# A nanobody against an Aliiruegeria Roadblock/LC7 protein

The binder covers a patch of helices, loops and an exposed strand edge on a Roadblock/LC7 domain-containing protein from Aliiruegeria. All structures and binding effects described here come from computation rather than experiment.

Target sequence: MSIVEQLNRLYREIPGCLAVVFGDMQTKTVFRSFAKDNLCQEDHDRLLEMAALWLTPPAENSSDHPAGLNLPMQVSLQGRRSIRVFARLLPEASDVLCILAVAEAPLADLHRSIRAMVMADD

Starting nanobody: EVQLVESGGGLVQAGGSLRLSCAASGRTIITLKMGWFRQAPGKERTFVARIHMGDGSTYYADSVKGRFTISRDNAKNTVYLQMNSLKPEDTAIYYCAALILIETGIARLYWGQGTQVTVSS

The two are predicted to dock like this:
Amino acid sequence: MSIVEQLNRLYREIPGCLAVVFGDMQTKTVFRSFAKDNLCQEDHDRLLEMAALWLTPPAENSSDHPAGLNLPMQVSLQGRRSIRVFARLLPEASDVLCILAVAEAPLADLHRSIRAMVMADD
Amino acid sequence: EVQLVESGGGLVQAGGSLRLSCAASGRTIITLKMGWFRQAPGKERTFVARIHMGDGSTYYADSVKGRFTISRDNAKNTVYLQMNSLKPEDTAIYYCAALILIETGIARLYWGQGTQVTVSS
Repeated sequence: MSIVEQLNRLYREIPGCLAVVFGDMQTKTVFRSFAKDNLCQEDHDRLLEMAALWLTPPAENSSDHPAGLNLPMQVSLQGRRSIRVFARLLPEASDVLCILAVAEAPLADLHRSIRAMVMADD
Repeated sequence: EVQLVESGGGLVQAGGSLRLSCAASGRTIITLKMGWFRQAPGKERTFVARIHMGDGSTYYADSVKGRFTISRDNAKNTVYLQMNSLKPEDTAIYYCAALILIETGIARLYWGQGTQVTVSS
């Protein structure tokens, strides 16, 4: 199944999904986007910028954190009107999956759906 | 339960300085990153600064570069924002944010209640 088909599947099957965006968080380049309403360039840039703020690894490791915990695969941002989840598909990759959903969407279900997509690529 | 407690806000004249602090507390938490956002009246919340708690590397919004400095104290799970050369445009509610590991490979962003900074001309 292609990445485009998998992204479309996420968009259609996640309850309360408002958008699924796949892009590069370093260059702020969008590869594919599915949304209820078309997202403008500023909306895409804002999503990729937020992903970069929270998913970008530190420049160097530090003794203040356990090894391997500096690089989460998924990050969630709960807001009043919506929730955002950002996910890497591969460790240390700059490619990022961004999901925007209604604020009531169960966070555990969002994390599980993303994990299922990643595992299906095996 | 994770809680973020901001302090250090207040009223200051333009050109003055303030130092904000934010402590993340909770049972057995691992804080990966901390940062500051701000929201002026009638505006959306915007990014100010972020620090990696592991190596201390920083990133700043262009509007505050050279004037604001973010720093950390890992022993206290605390982040600080030193704000110098303050301008009336810096007037906002400043919110602390913390990215906290909730399980292997998964983190969640938590927000503080906010602290008011008012810069008079």

Residues are numbered sequentially along each chain, without an antibody numbering scheme. Each round mutates the best design so far.

## The binding loops and the target's strand edge

Round 1 combines L32G in CDR1 with G54Y in CDR2. Binder Leu32 rests on target Pro72, and the backbone of binder Gly54 hydrogen-bonds to target Ser62. The pair leaves the nanobody a weaker predicted binder. The tyrosine reaches target Pro58 and His65, but position 32 loses its contact, and the salt bridge from binder Arg72 to target Asp64 disappears. Packing lost elsewhere, on target Trp54 and Pro58, may add to the cost.

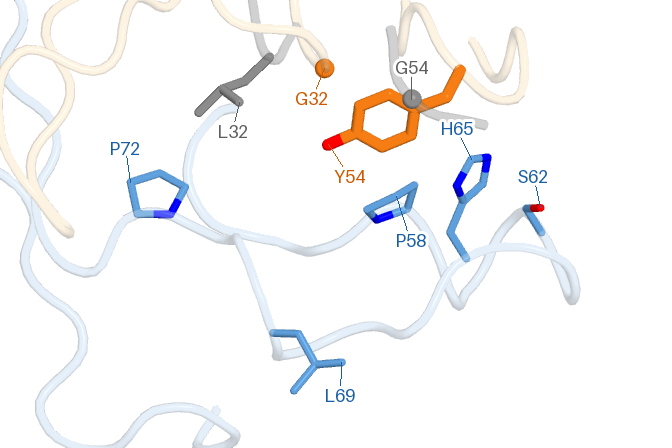
G54Y and L32G near target Pro58, His65 and Pro72, with old side chains gray, new ones orange and target residues blue. Throughout, dashed lines are the polar contacts of just the one model drawn; the description keeps to bonds found in a majority of the models.

Round 2 makes I106W in CDR3, where the isoleucine lies against target His111. The variant is predicted to bind less tightly than the starting design. The tryptophan adds contacts with target Gln74, Ser76 and Leu107, while the bridge to target Asp64 is lost. The large ring may fit awkwardly despite touching more.

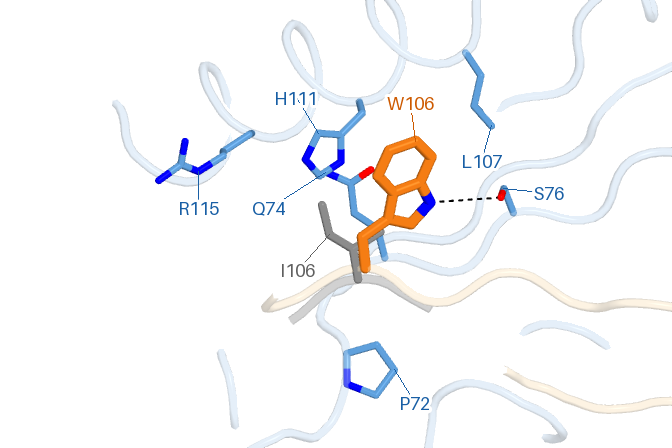
I106W among target Gln74, Ser76, Leu107 and His111.

Round 3 tries G105D in CDR3, whose glycine forms backbone hydrogen bonds with target Met73 and Gln74. All told, predicted binding is about the same, and the glycine stays. The aspartate keeps those bonds and pairs with target Arg115, a gain perhaps offset by the cost of desolvating charges or by losing the bridge to target Asp64.

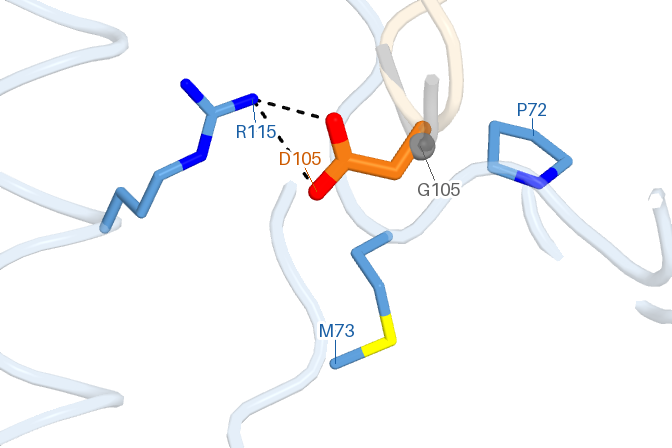
G105D beside target Met73 and Arg115.

Round 4 pairs G54S with L101R in CDR3. The glycine bonds to target Ser62, and the leucine sits on target Leu69. Swap in both and the nanobody ends up a stronger predicted binder, so both are kept. The serine only grazes target Pro58, Asp64 and His65, and the arginine brushes target Leu69. These contacts do not explain the gain. The bridge to target Asp64 is lost here too, suggesting it is dispensable.

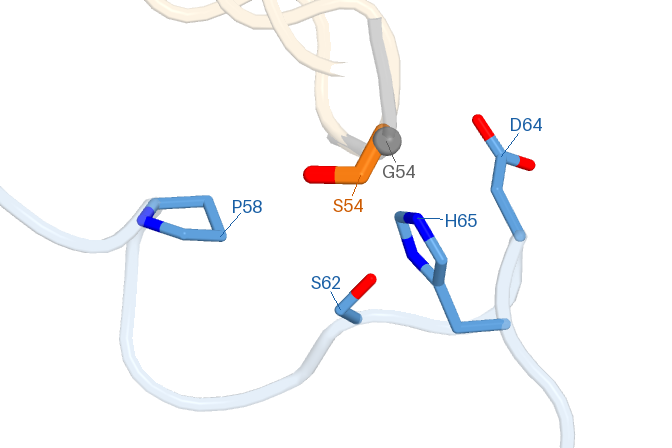
G54S near target Pro58, Ser62, Asp64 and His65.

## The helix end and the interface rim

Round 5 makes K33R and R101K. Binder Lys33, in CDR1, lies on target Trp54 and bonds to the target backbone at Leu53, Trp54 and Thr56, where a helix ends. Binder Arg101 skims target Leu69. In this variant, modelled recognition of the target is poorer. The new arginine keeps the same partners and the new lysine grazes target Asn70, leaving no clear cause.

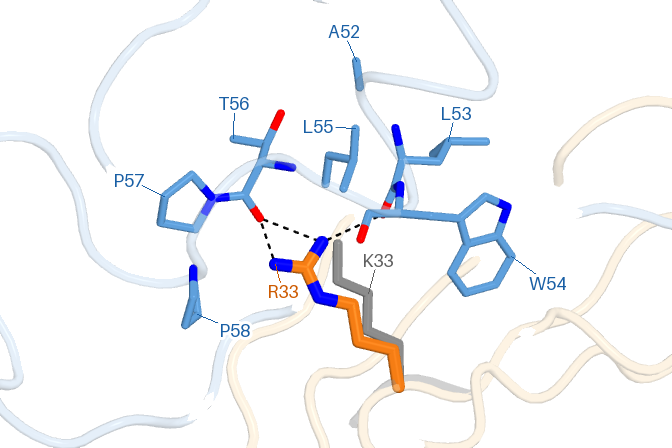
K33R beside target Leu53, Trp54 and Thr56.

Round 6 combines I30F in CDR1 with R108N in CDR3. The isoleucine has no lasting target contact, and the arginine lightly touches target Ser76, Gln78 and Leu107. The mutations leave a weaker predicted binder. The asparagine hydrogen-bonds to target Ser76, while the phenylalanine finds no partner. The new bond may merely replace one to water, and either mutation could cause the loss.

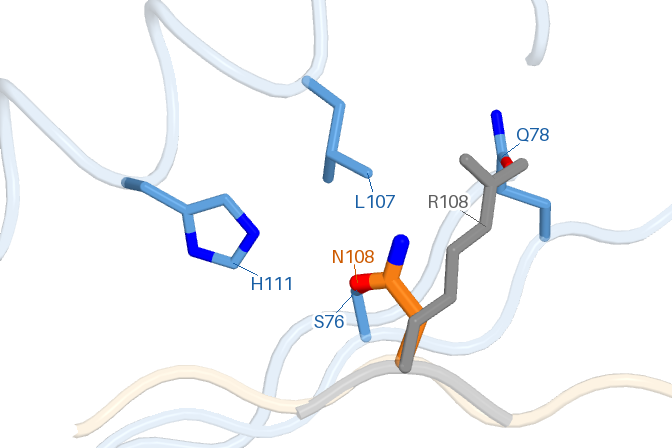
R108N near target Ser76, Gln78 and Leu107.

Round 7 tries S57T in CDR2 with R101Y, replacing residues that brush target Ala59 and Leu69, respectively. This variant is expected to bind less tightly than the best design so far. The threonine holds no contact, the tyrosine settles on target Pro72, and binder Ile106 gains target Gln74. Losing the arginine's charge might outweigh the added packing.

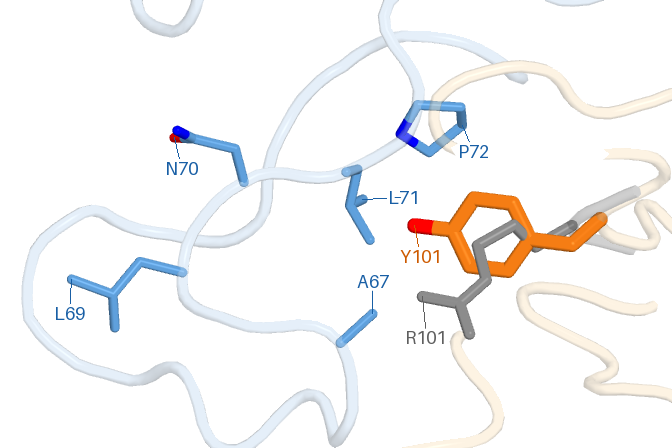
R101Y by target Leu69, Asn70 and Pro72.

Round 8 makes T31V at a CDR1 position with no persistent target contact. All told, the variant is predicted to bind more strongly, and it is carried forward. The valine does not engage the target either, so the effect is presumably indirect. Replacing a hydroxyl with a methyl may favor a useful loop shape.

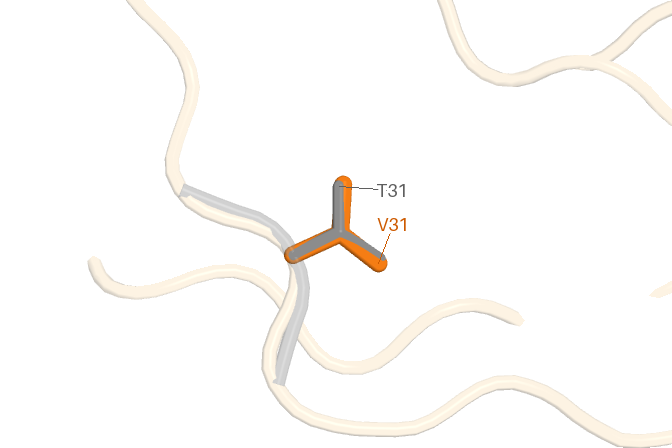
T31V, with no target residue near enough to draw.

## The CDR3 strand and its surroundings

Round 9 combines I106A and A107Q. Binder Ile106 contacts target His111, while binder Ala107 nestles against target Pro72 and pairs with the target backbone at Gln74 and Ser76. With these swapped in, the nanobody ends up a far weaker predicted binder. No reliable binding arrangement emerges, so new contacts are unknown. Lost packing at 106 or crowding at 107 could disrupt the strand pairing.

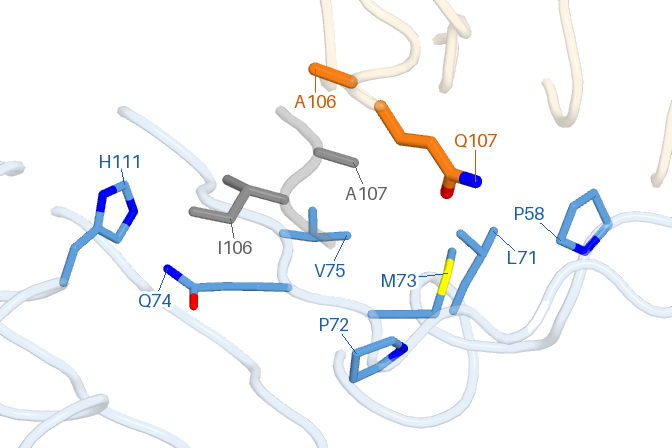
A107Q and I106A with target Pro72, Gln74 and His111.

Round 10 makes L32T and I106T, replacing hydrophobic residues that rest on target Pro72 and His111, respectively. Predicted recognition of the target is much poorer. Binder Thr106 still meets target His111, but binder Thr32 has no stable contact, and binder Lys33 loses its bond to target Leu53. Shorter, more polar side chains probably cover these sites less well.

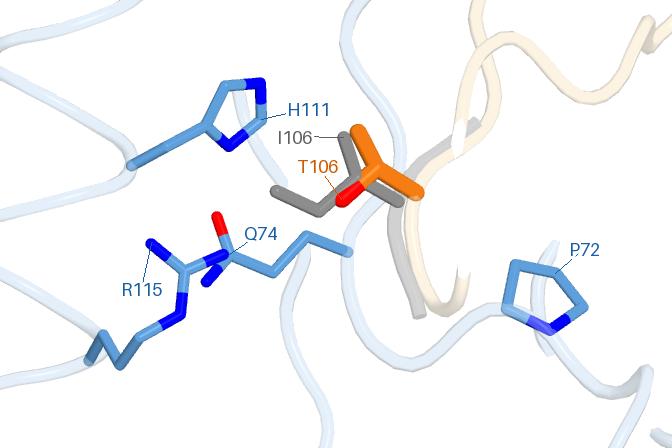
I106T near target Gln74, His111 and Arg115.

Round 11 pairs R50W in CDR2 with A107H. The arginine lies along target Trp54, and the alanine sits in the paired strand by target Pro72. These mutations leave a far weaker predicted binder, which cannot be placed on the target with confidence. Either ring may be too bulky. Rounds 9 and 11 both enlarge binder Ala107, which suggests tight space there, though neither isolates it.

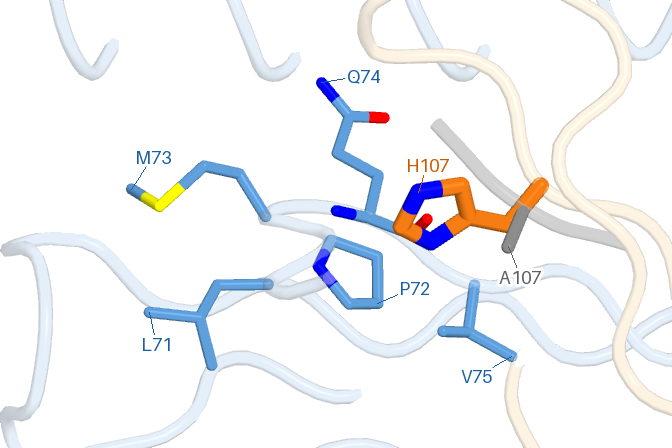
A107H, overlaid on the earlier design's pose, beside target Pro72 and Gln74.

Round 12 tries I106V and L109I. The isoleucine touches target His111, while the leucine contacts target Trp54 and Leu77 and shares backbone bonding with target Ser76. The variant is computed to bind less tightly. Both positions keep their partners, and binder Ile109 adds target Val75. However, binder Arg50 shifts from target Trp54 to Leu53, which binder Tyr59 no longer touches. The altered side-chain shapes may unsettle neighboring packing.

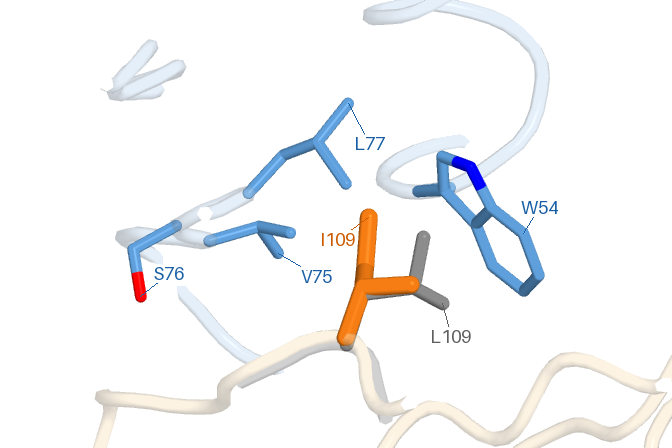
L109I among target Trp54, Val75, Ser76 and Leu77.

## CDR1 and CDR2 along the helix end and target loops

Round 13 combines H52F in CDR2 with the reversion R101L. The histidine bonds to the backbone of target Thr56 and leans on target Pro57 and Pro58, while the arginine grazes target Leu69. All told, predicted binding is weaker. The phenylalanine keeps only target Pro58, and the leucine makes no regular contact. The missing hydrogen bond is a plausible cause, as is the lost arginine.

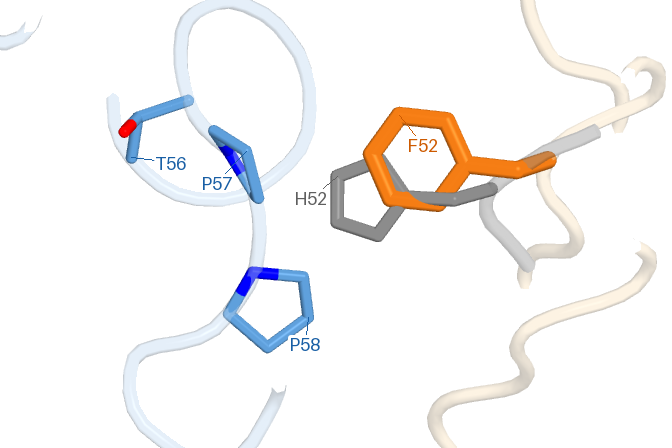
H52F beside target Thr56, Pro57 and Pro58.

Round 14 makes K33M and D55V. The lysine lies on target Trp54 and bonds to the helix-end backbone, and the CDR2 aspartate bonds to the backbone of target Ala59. Swap in both and the nanobody ends up a stronger predicted binder, becoming the best design so far. The methionine stays on target Trp54, the valine skims target Leu69, and those hydrogen bonds vanish. Avoiding the burial of charge may more than repay them, though the credit cannot be divided between the mutations.

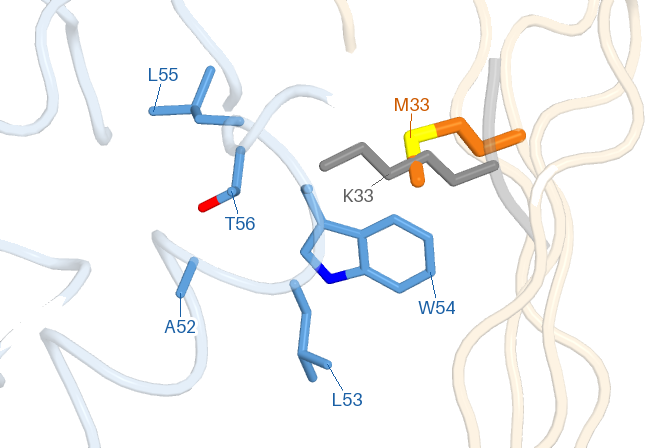
K33M next to target Leu53, Trp54 and Thr56.

Round 15 tries L32V, shortening the side chain that rests on target Pro72. Modelled recognition is essentially unchanged, and the leucine stays. The valine only brushes target Asn70 and Pro72, while binder Glu103 gains a salt bridge to target Arg115 that may compensate.

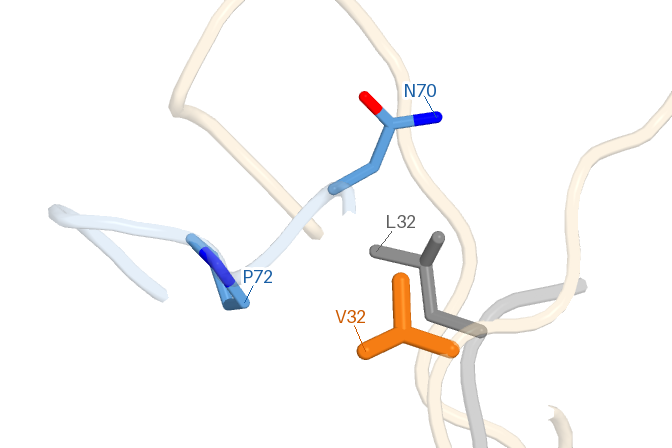
L32V near target Asn70 and Pro72.

## The whole interface

The best design overall comes from round 14 and carries T31V, K33M, G54S, D55V and L101R. It is predicted to bind far better than the start, with a confidently modelled interface.

Final nanobody: EVQLVESGGGLVQAGGSLRLSCAASGRTIIVLMMGWFRQAPGKERTFVARIHMSVGSTYYADSVKGRFTISRDNAKNTVYLQMNSLKPEDTAIYYCAALIRIETGIARLYWGQGTQVTVSS

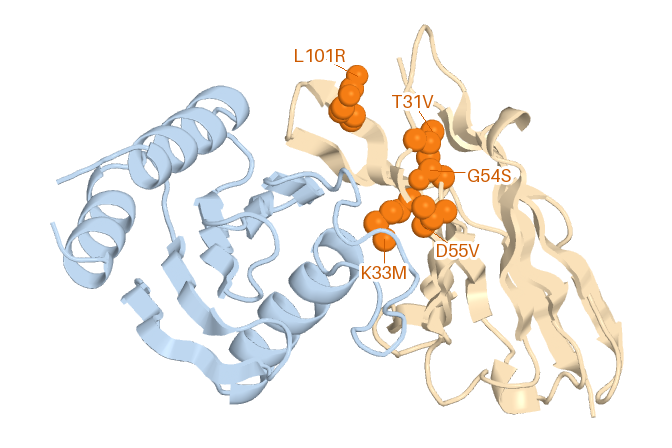
The final complex, with the target pale blue, the binder pale orange and side chains that differ from the start as orange spheres.

The predictions favor a CDR3 that pairs its backbone with target Met73, Gln74 and Ser76 through binder positions 105, 107 and 109. They prefer isoleucine at 106, a small alanine at 107 and leucine at 109, while 105 accepts glycine or aspartate.

They also favor largely nonpolar cover for target Met50, Leu53 and Trp54, supplied by binder Met33, Phe37, Phe47, Tyr59, Ala97, Leu99 and Leu109 alongside Arg50, although several of these are never varied. Around this core, the favored binder has leucine or valine at 32, histidine at 52 and Glu44 paired with target Arg46. Binder Val31 helps without steady contact, whereas Ser54, Val55 and Arg101 are supported only by paired mutations.

The predictions argue against tryptophan at binder position 106 and, less certainly, against bulk at 107 or glycine and threonine at 32. Extra contacts alone are a poor guide to better predicted binding.